# Changing a minibinder at its interface with SgaB

An exposed leucine sits near the start of a helix in SgaB, the B component of a phosphotransferase enzyme II from Brachyspira. Around and beyond it, this target offers a strip of mixed hydrophobic and polar side chains, along which a 75-residue minibinder lays its first two helices.

Target sequence: MLKVLVVCANGTGTSLMMKEKAQMALIKLGIENLSIDHCDMNHCKTGDYDLIFCPTSFLDSFKEAEQKGAKLIGIKNILSEEEFKQKLEESGYLDELKHK

Starting binder sequence: LFLLEEFFKRVMGLAFRAMGEHPSKAHEVEDAAMRARDELIEIYRKYKGDEERMRREFERRFAELRREVERILNN

Folding the sequences together gives this model.
Amino acid sequence: MLKVLVVCANGTGTSLMMKEKAQMALIKLGIENLSIDHCDMNHCKTGDYDLIFCPTSFLDSFKEAEQKGAKLIGIKNILSEEEFKQKLEESGYLDELKHK
Amino acid sequence: LFLLEEFFKRVMGLAFRAMGEHPSKAHEVEDAAMRARDELIEIYRKYKGDEERMRREFERRFAELRREVERILNN
Repeated sequence: MLKVLVVCANGTGTSLMMKEKAQMALIKLGIENLSIDHCDMNHCKTGDYDLIFCPTSFLDSFKEAEQKGAKLIGIKNILSEEEFKQKLEESGYLDELKHK
Repeated sequence: LFLLEEFFKRVMGLAFRAMGEHPSKAHEVEDAAMRARDELIEIYRKYKGDEERMRREFERRFAELRREVERILNN
């Protein structure tokens, strides 16, 4: 099961939308066995995730998690399912992620 | 997959309507909608290949969400 964290920058409703876009993008790419959590940037715990989506401006905040093996993907338009898909495809991570 | 995407849209529509009508309950509605979507994914995985059964299970879970949202809004 792939453990995914979605990091949200803004409050009301954005985590609901961002998580939905991440879920649908992953499923359309063949990753269906998912556990997806969300957090705001001020209260993120990153210890047990395989994949972390965050706004591009916050990538540097997650370097420690990346060093521990989490795959980190920055998103500019957090409401764009297409961007989630494109970033996943460009990442080179998909084959590894499918085997979790 | 089209069926899963259809029901994701229905969940989002219900959630945003409820949140717009009752902003003070938005966090609780948001949490309920997220749980519903997670369960829709489980239904999708379980009943792939049986679209009729999958649709019935999606309808059942969506009806449950509607009741959950009603309870949140009336509390």

All structures and shifts in binding here come from a computer model's assessment of predicted interfaces, not from measurement. Each round makes one or two changes to the parent, the best binder so far, which is replaced only when a variant scores above it.

## Round 1: F8→P and Y44→E

With F8→P and Y44→E, the binder is predicted to bind far more weakly. In the parent, F8 of helix 1 rests on target E20 and M24, while Y44 of helix 2 hydrogen-bonds to target E32. The variant cannot be placed reliably. Proline may disrupt helix 1 and glutamate may repel E32, but their effects cannot be separated.

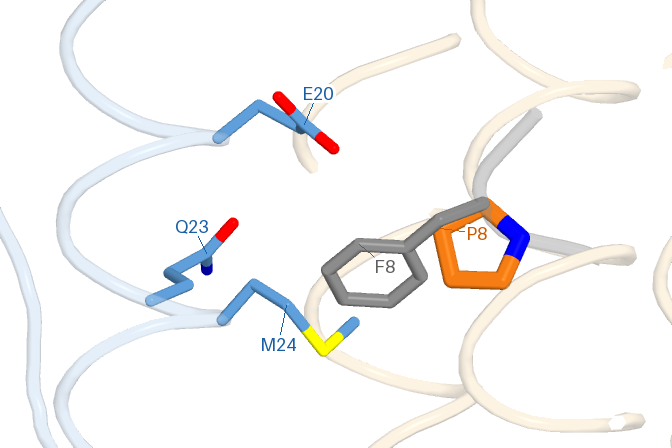
F8→P laid onto the parent's pose near target E20, Q23 and M24, with the old side chain gray, the new one orange and target residues blue. Each close-up shows one of several predicted models, with close polar atoms joined by dashes; the text goes by what most predictions agree on, which may be fewer bonds.

## Round 2: M34→S

M34→S, in helix 2, scores about level with the parent. Methionine lies against target S15, L16, K19 and H38, whereas serine hydrogen-bonds to K19. Target L16 also loses binder F16 and gains binder A33. The new interactions may offset the lost packing, but with no net gain, M34 stays.

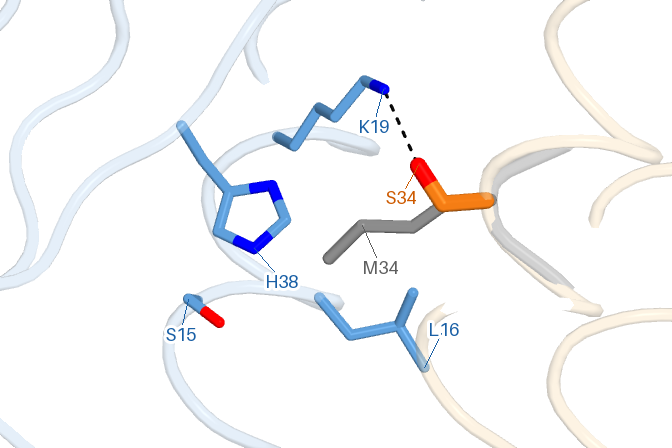
M34→S beside target S15, L16, K19 and H38.

## Round 3: R45→S

The R45→S variant scores below the parent. From late in helix 2, arginine reaches target E32 and N33 and hydrogen-bonds to the E32 backbone. Serine only grazes E32, so it is probably too short to span this gap.

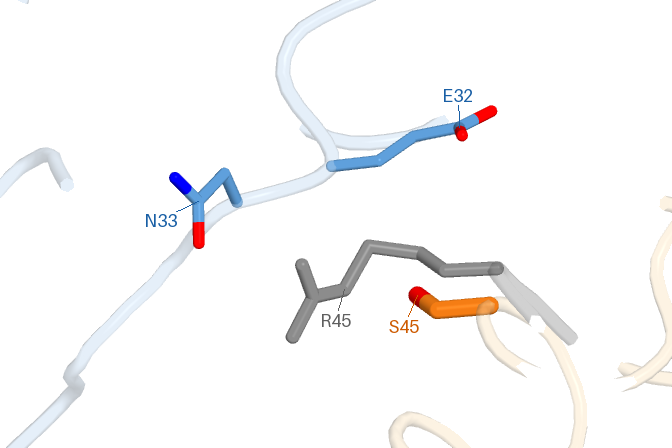
R45→S with target E32 and N33.

## Round 4: E5→Y and F8→N

Together, E5→Y and F8→N put the design far below the parent. Binder E5 touches target M24 and forms a salt bridge with K28, and F8 covers M24 from the next turn of helix 1. The variant has no dependable docked structure. Losing both the charge pair and F8's hydrophobic ring is a plausible cause.

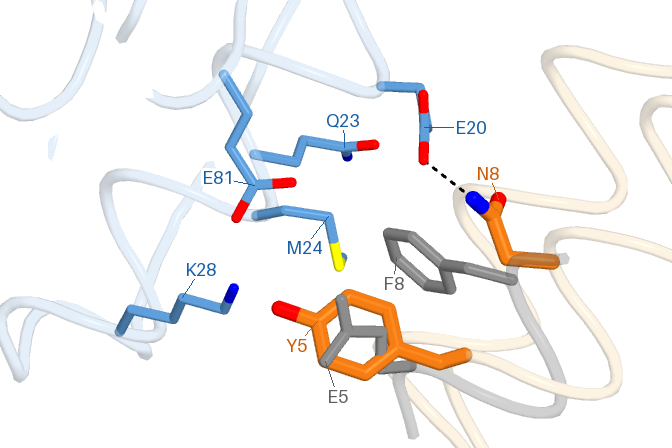
E5→Y and F8→N among target E20, Q23, M24, K28 and E81.

## Round 5: M12→V

After M12→V in helix 1, the design is predicted to bind more weakly. Methionine spans target L16, M17 and E20, but valine misses E20. Although some contacts form elsewhere, binder L4 leaves target I27, binder F16 leaves target L16, and binder E30 loses its hydrogen bond to target S15. The short, branched side chain seems to unsettle the fit beyond its own position.

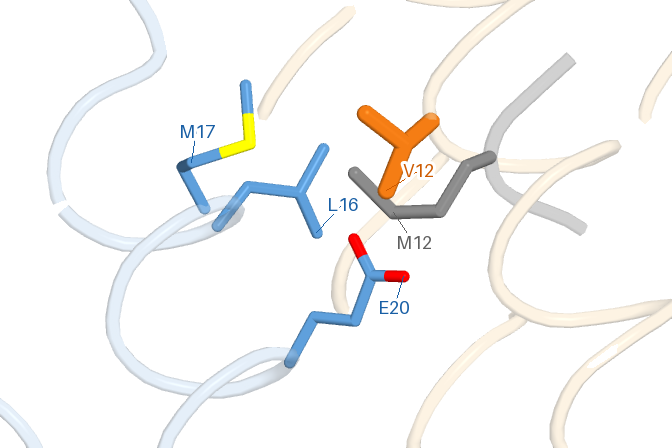
M12→V facing target L16, M17 and E20.

## Round 6: R37→Y and Y44→V

The helix 2 pair R37→Y and Y44→V scores below the parent. Tyrosine lies against target L16 and E20 but lacks arginine's hydrogen bond to the L16 backbone, and V44 gives up Y44's hold on target E32. Despite new packing elsewhere, hydrogen bonds to target S15 and Q23 also disappear. These polar losses may explain the drop, and either change could be responsible.

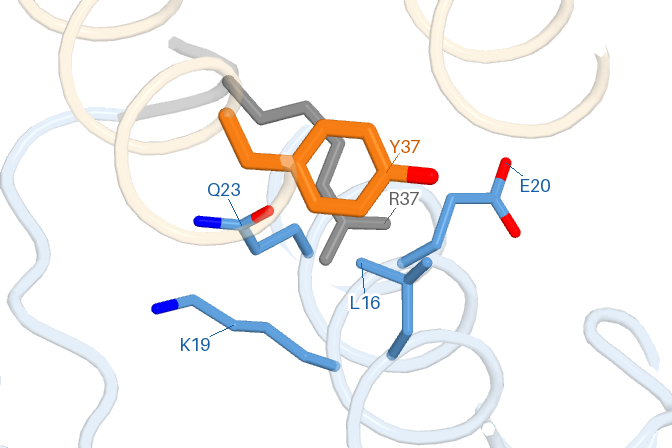
R37→Y near target L16, K19, E20 and Q23.

## Round 7: E30→W

E30→W yields a binder predicted to bind much more weakly. In the parent, this helix 2 glutamate touches target L16 and hydrogen-bonds to S15 and the G13 backbone. A carboxylate suits the start of a helix, where backbone NH groups lack partners. Bulky tryptophan probably cannot fill that role, though the variant's position on the target is too uncertain to tell.

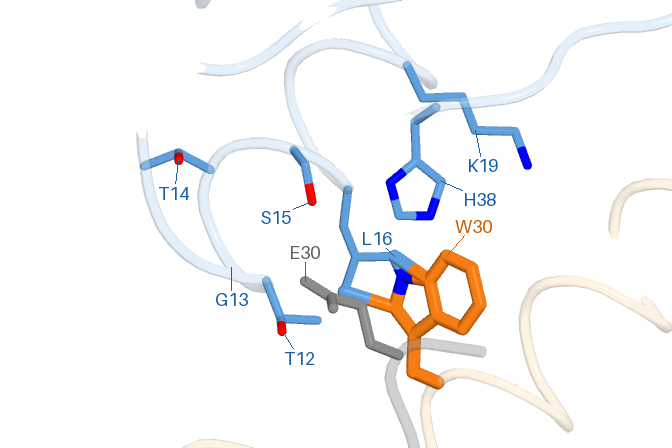
E30→W by target T12 through L16, K19 and H38.

## Round 8: L4→P and R45→K

Combining L4→P with R45→K scores far below the parent. Binder L4 normally meets target I27, and R45 meets target E32 and N33, but no trustworthy arrangement emerges for their replacements. Proline may distort the start of helix 1, while lysine keeps arginine's charge without its broad hydrogen-bonding group.

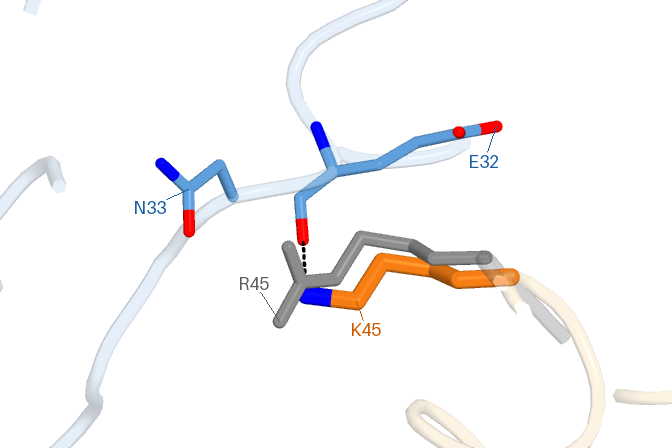
R45→K next to target E32 and N33.

## Round 9: E5→D

With E5→D alone, the binder is predicted to bind far more weakly. Aspartate is one methylene shorter, yet it keeps both the contact with target M24 and the salt bridge to K28, and binder L4 now touches M24 too. The contacts do not explain this large loss.

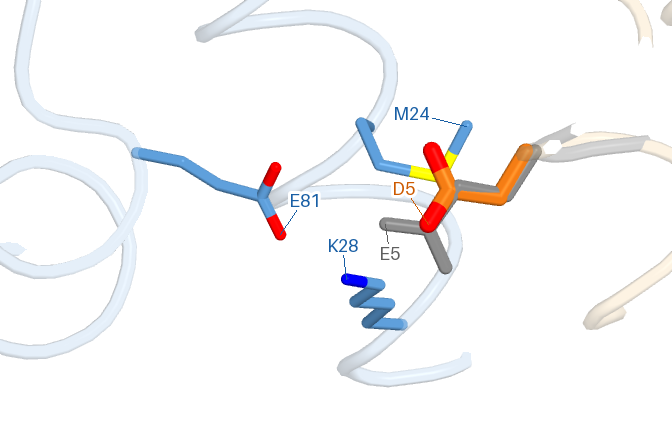
E5→D with target M24, K28 and E81.

## Round 10: I41→V

With I41→V in helix 2, the binder is predicted to bind more tightly. Valine keeps isoleucine's contacts with target Q23 and I27, and binder F8 now reaches Q23 as well. Removing a little bulk may let both binder helices settle more closely around that glutamine. This variant becomes the parent.

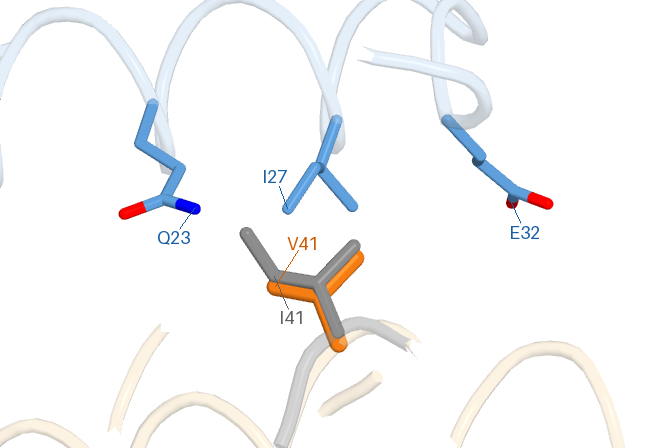
I41→V beside target Q23, I27 and E32.

## Round 11: E5→Y and M12→I

E5→Y and M12→I together score far below the new parent. The complex is too uncertain to show new contacts. Tyrosine cannot reproduce E5's salt bridge with target K28, and branched isoleucine may fall short of target E20, as valine does in round 5. Either could contribute.

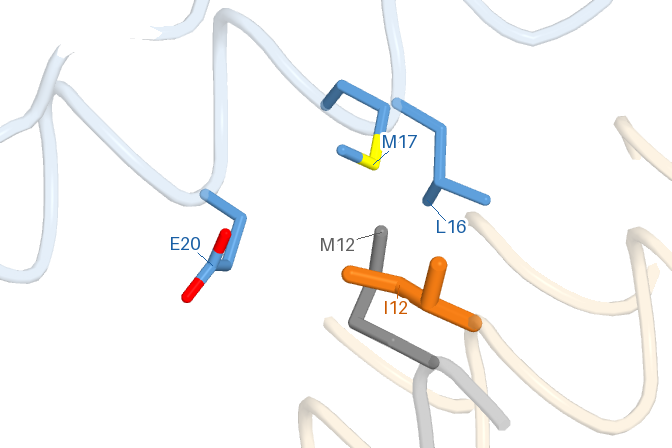
M12→I near target L16, M17 and E20.

## Round 12: L4→F and K48→H

The variant carrying L4→F and K48→H is predicted to bind much more weakly. In the parent, L4 sits against target I27, and K48, in the loop after helix 2, forms a salt bridge with target E32. The variant finds no convincing placement. Phenylalanine may crowd its neighbors, while histidine, shorter and mostly neutral, is likely a poor partner for E32.

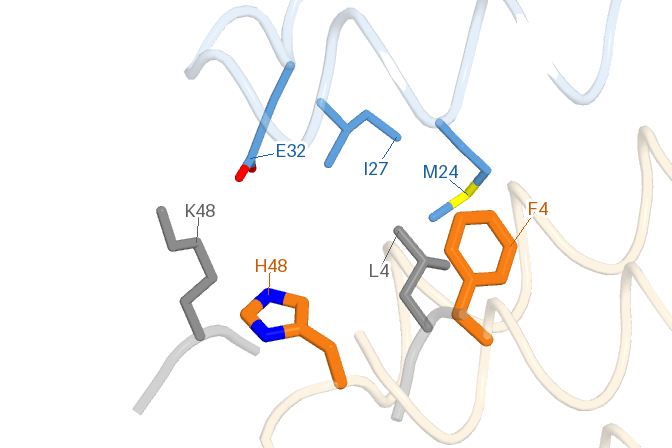
L4→F and K48→H with target M24, I27 and E32.

## Round 13: F8→Y and R45→K

Pairing F8→Y with R45→K leaves the design far below the parent. There, F8 nestles among target E20, Q23 and M24, and R45 now hydrogen-bonds to target N33. The variant's binding mode is unresolved. Tyrosine's hydroxyl may be costly to bury, but R45→K also features in round 8, so the ring cannot be singled out.

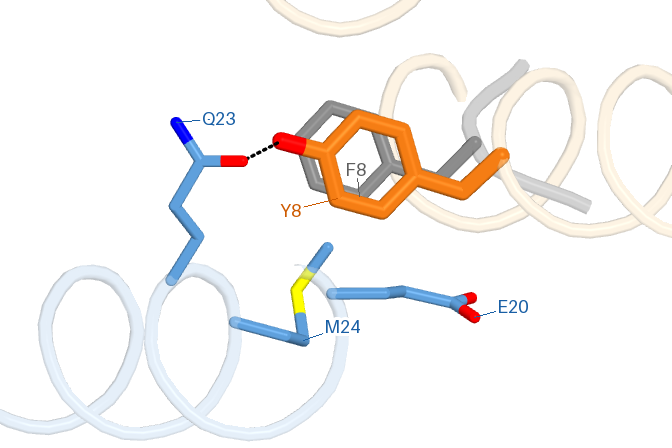
F8→Y among target E20, Q23 and M24.

## Round 14: A15→M and V41→H

A15→M with V41→H is predicted to bind far more weakly. Binder A15, in helix 1, only brushes target L16, while V41 fits against target Q23 and I27. Both changes add bulk, and histidine adds polarity beside I27. Crowding is a reasonable guess, with no reliable model of the complex to check it against.

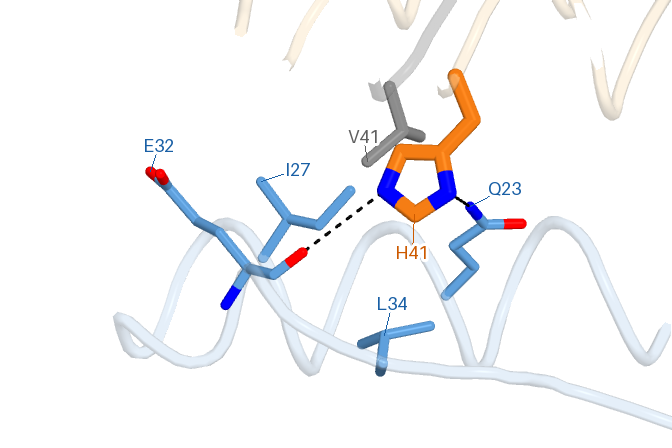
V41→H near target Q23, I27, E32 and L34.

## Round 15: E5→W and K48→R

The design with E5→W and K48→R scores far below the parent. Both changes alter salt-bridging residues, binder E5 opposite target K28 and binder K48 opposite target E32, and the variant cannot be docked with confidence. Tryptophan removes a charge and adds bulk, whereas arginine keeps its charge in a different shape. The result fits a sensitive position 5 without isolating it.

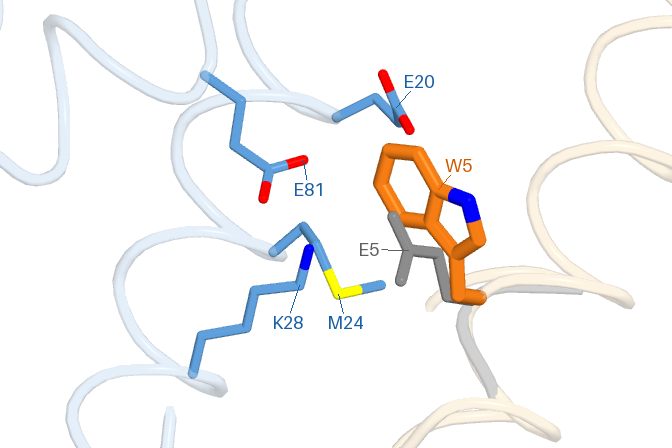
E5→W laid onto the parent's pose, with target E20, M24, K28 and E81.

## Round 16: R37→L and V69→I

The design with R37→L and V69→I is predicted to bind far more tightly. Leucine gives up arginine's hydrogen bond to the target L16 backbone but still rests on E20. Binder M19 now meets target G13, and binder A33 meets target L16. Position 69, in helix 3, has no lasting target contact before or after.

Leucine may let helix 2 sit more snugly, and isoleucine may improve the binder's internal packing. Neither is tested alone, so the gain belongs to the pair, and both join V41 in the new parent.

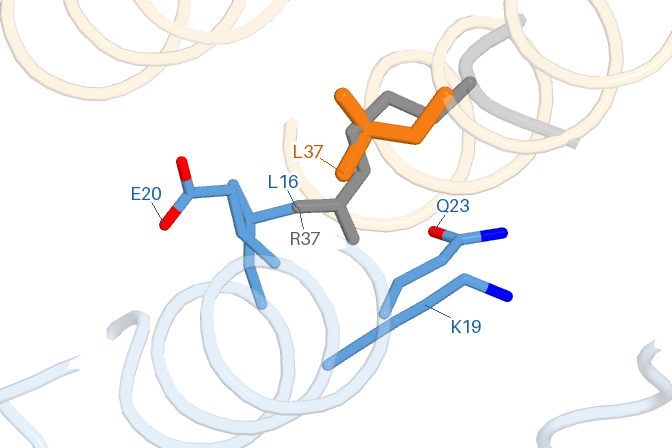
R37→L facing target L16, K19, E20 and Q23.

## Round 17: F16→M

F16→M in helix 1 leaves predicted binding essentially unchanged. Phenylalanine covers target G13, L16 and M17, while methionine touches only M17. The ring's additional contacts therefore seem to contribute little here. The parent keeps F16.

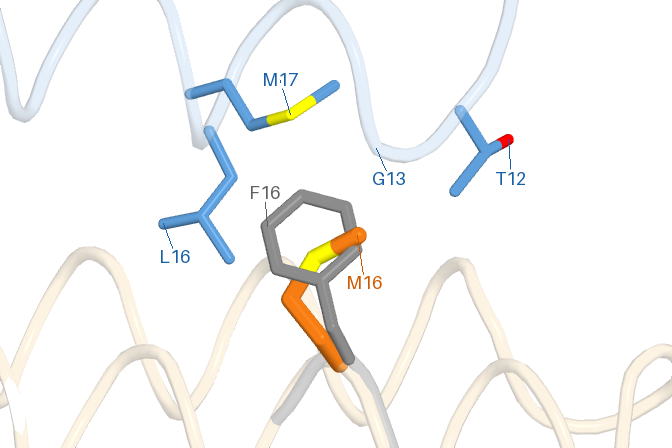
F16→M beside target T12, G13, L16 and M17.

## Round 18: L4→Y and M34→E

L4→Y combined with M34→E scores far below the parent. Binder position 4 shifts from target M24 and I27 to E20 and M24. Binder F8 leaves target Q23 and M24 for M17, and binder M12 loses target E20. Meanwhile, binder E34 keeps target L16 and trades methionine's other packing for a salt bridge to K19 and a hydrogen bond to H38. These attractive polar contacts may be outweighed by the disturbed helix 1 packing, or by the cost of burying a charge.

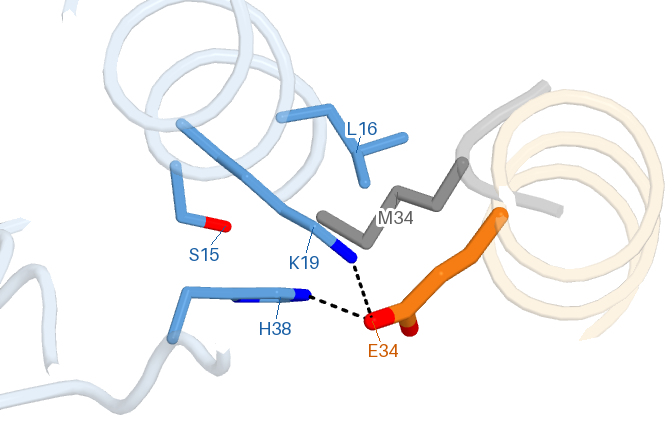
M34→E with target S15, L16, K19 and H38.

## Round 19: L4→K and F8→M

After L4→K and F8→M, the binder is predicted to bind much more weakly. Lysine keeps target I27 and hydrogen-bonds to Q23 but loses M24, while methionine touches the same residues as F8. Target Q23 also swaps its hydrogen bond with binder D38 for one with the binder's L37 backbone. A charge beside the hydrophobic patch, or a flexible chain replacing a rigid ring, could account for the loss.

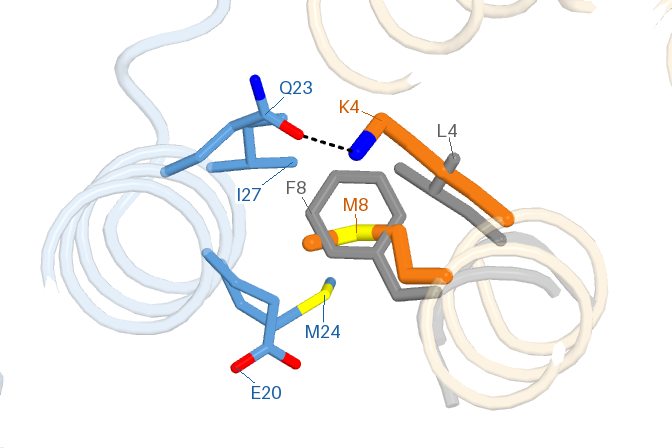
F8→M and L4→K near target E20, Q23, M24 and I27.

## The resulting design

The best design is the round 16 variant, which carries R37→L, I41→V and V69→I. It scores far above the starting binder, and its interface is predicted with confidence.

Final binder sequence: LFLLEEFFKRVMGLAFRAMGEHPSKAHEVEDAAMRALDELVEIYRKYKGDEERMRREFERRFAELRREIERILNN

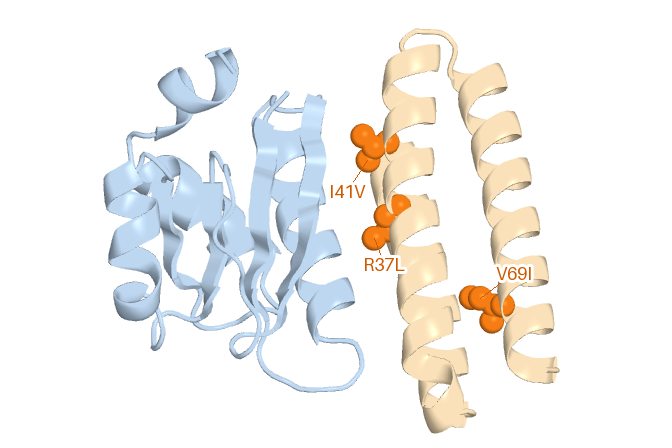
The whole final complex, with the target pale blue, the binder pale orange and the changed side chains L37, V41 and I69 as orange spheres.

## What SgaB wants from a binder

The predictions favor a hydrophobic face on binder helix 1, with L4, F8 and M12 following the target helix from L16 to I27. Long, unbranched methionine is preferred to valine at position 12. The case for L4 and F8 is less direct, because they change only in pairs. On helix 2, the predictions favor compact hydrophobic side chains: valine at 41 against target Q23 and I27, and leucine at 37 when accompanied by I69.

Around this center, they favor polar side chains with enough reach. Binder E30 hydrogen-bonds to the start of the target helix, E5 pairs with target K28, and R45 extends to target E32 and N33. Binder D38, Y44 and K48 add further polar contacts, though none is tested alone. Binder positions 16 and 34 are more forgiving, accepting methionine and serine respectively.

The predictions argue against shortening binder residues 5, 12 or 45, and against tryptophan at 30. Paired changes also caution against proline in helix 1, rings at 4, 5 or 41, and polar groups at 4 or 8. Keeping the same contacts, or adding a salt bridge, does not ensure tighter predicted binding.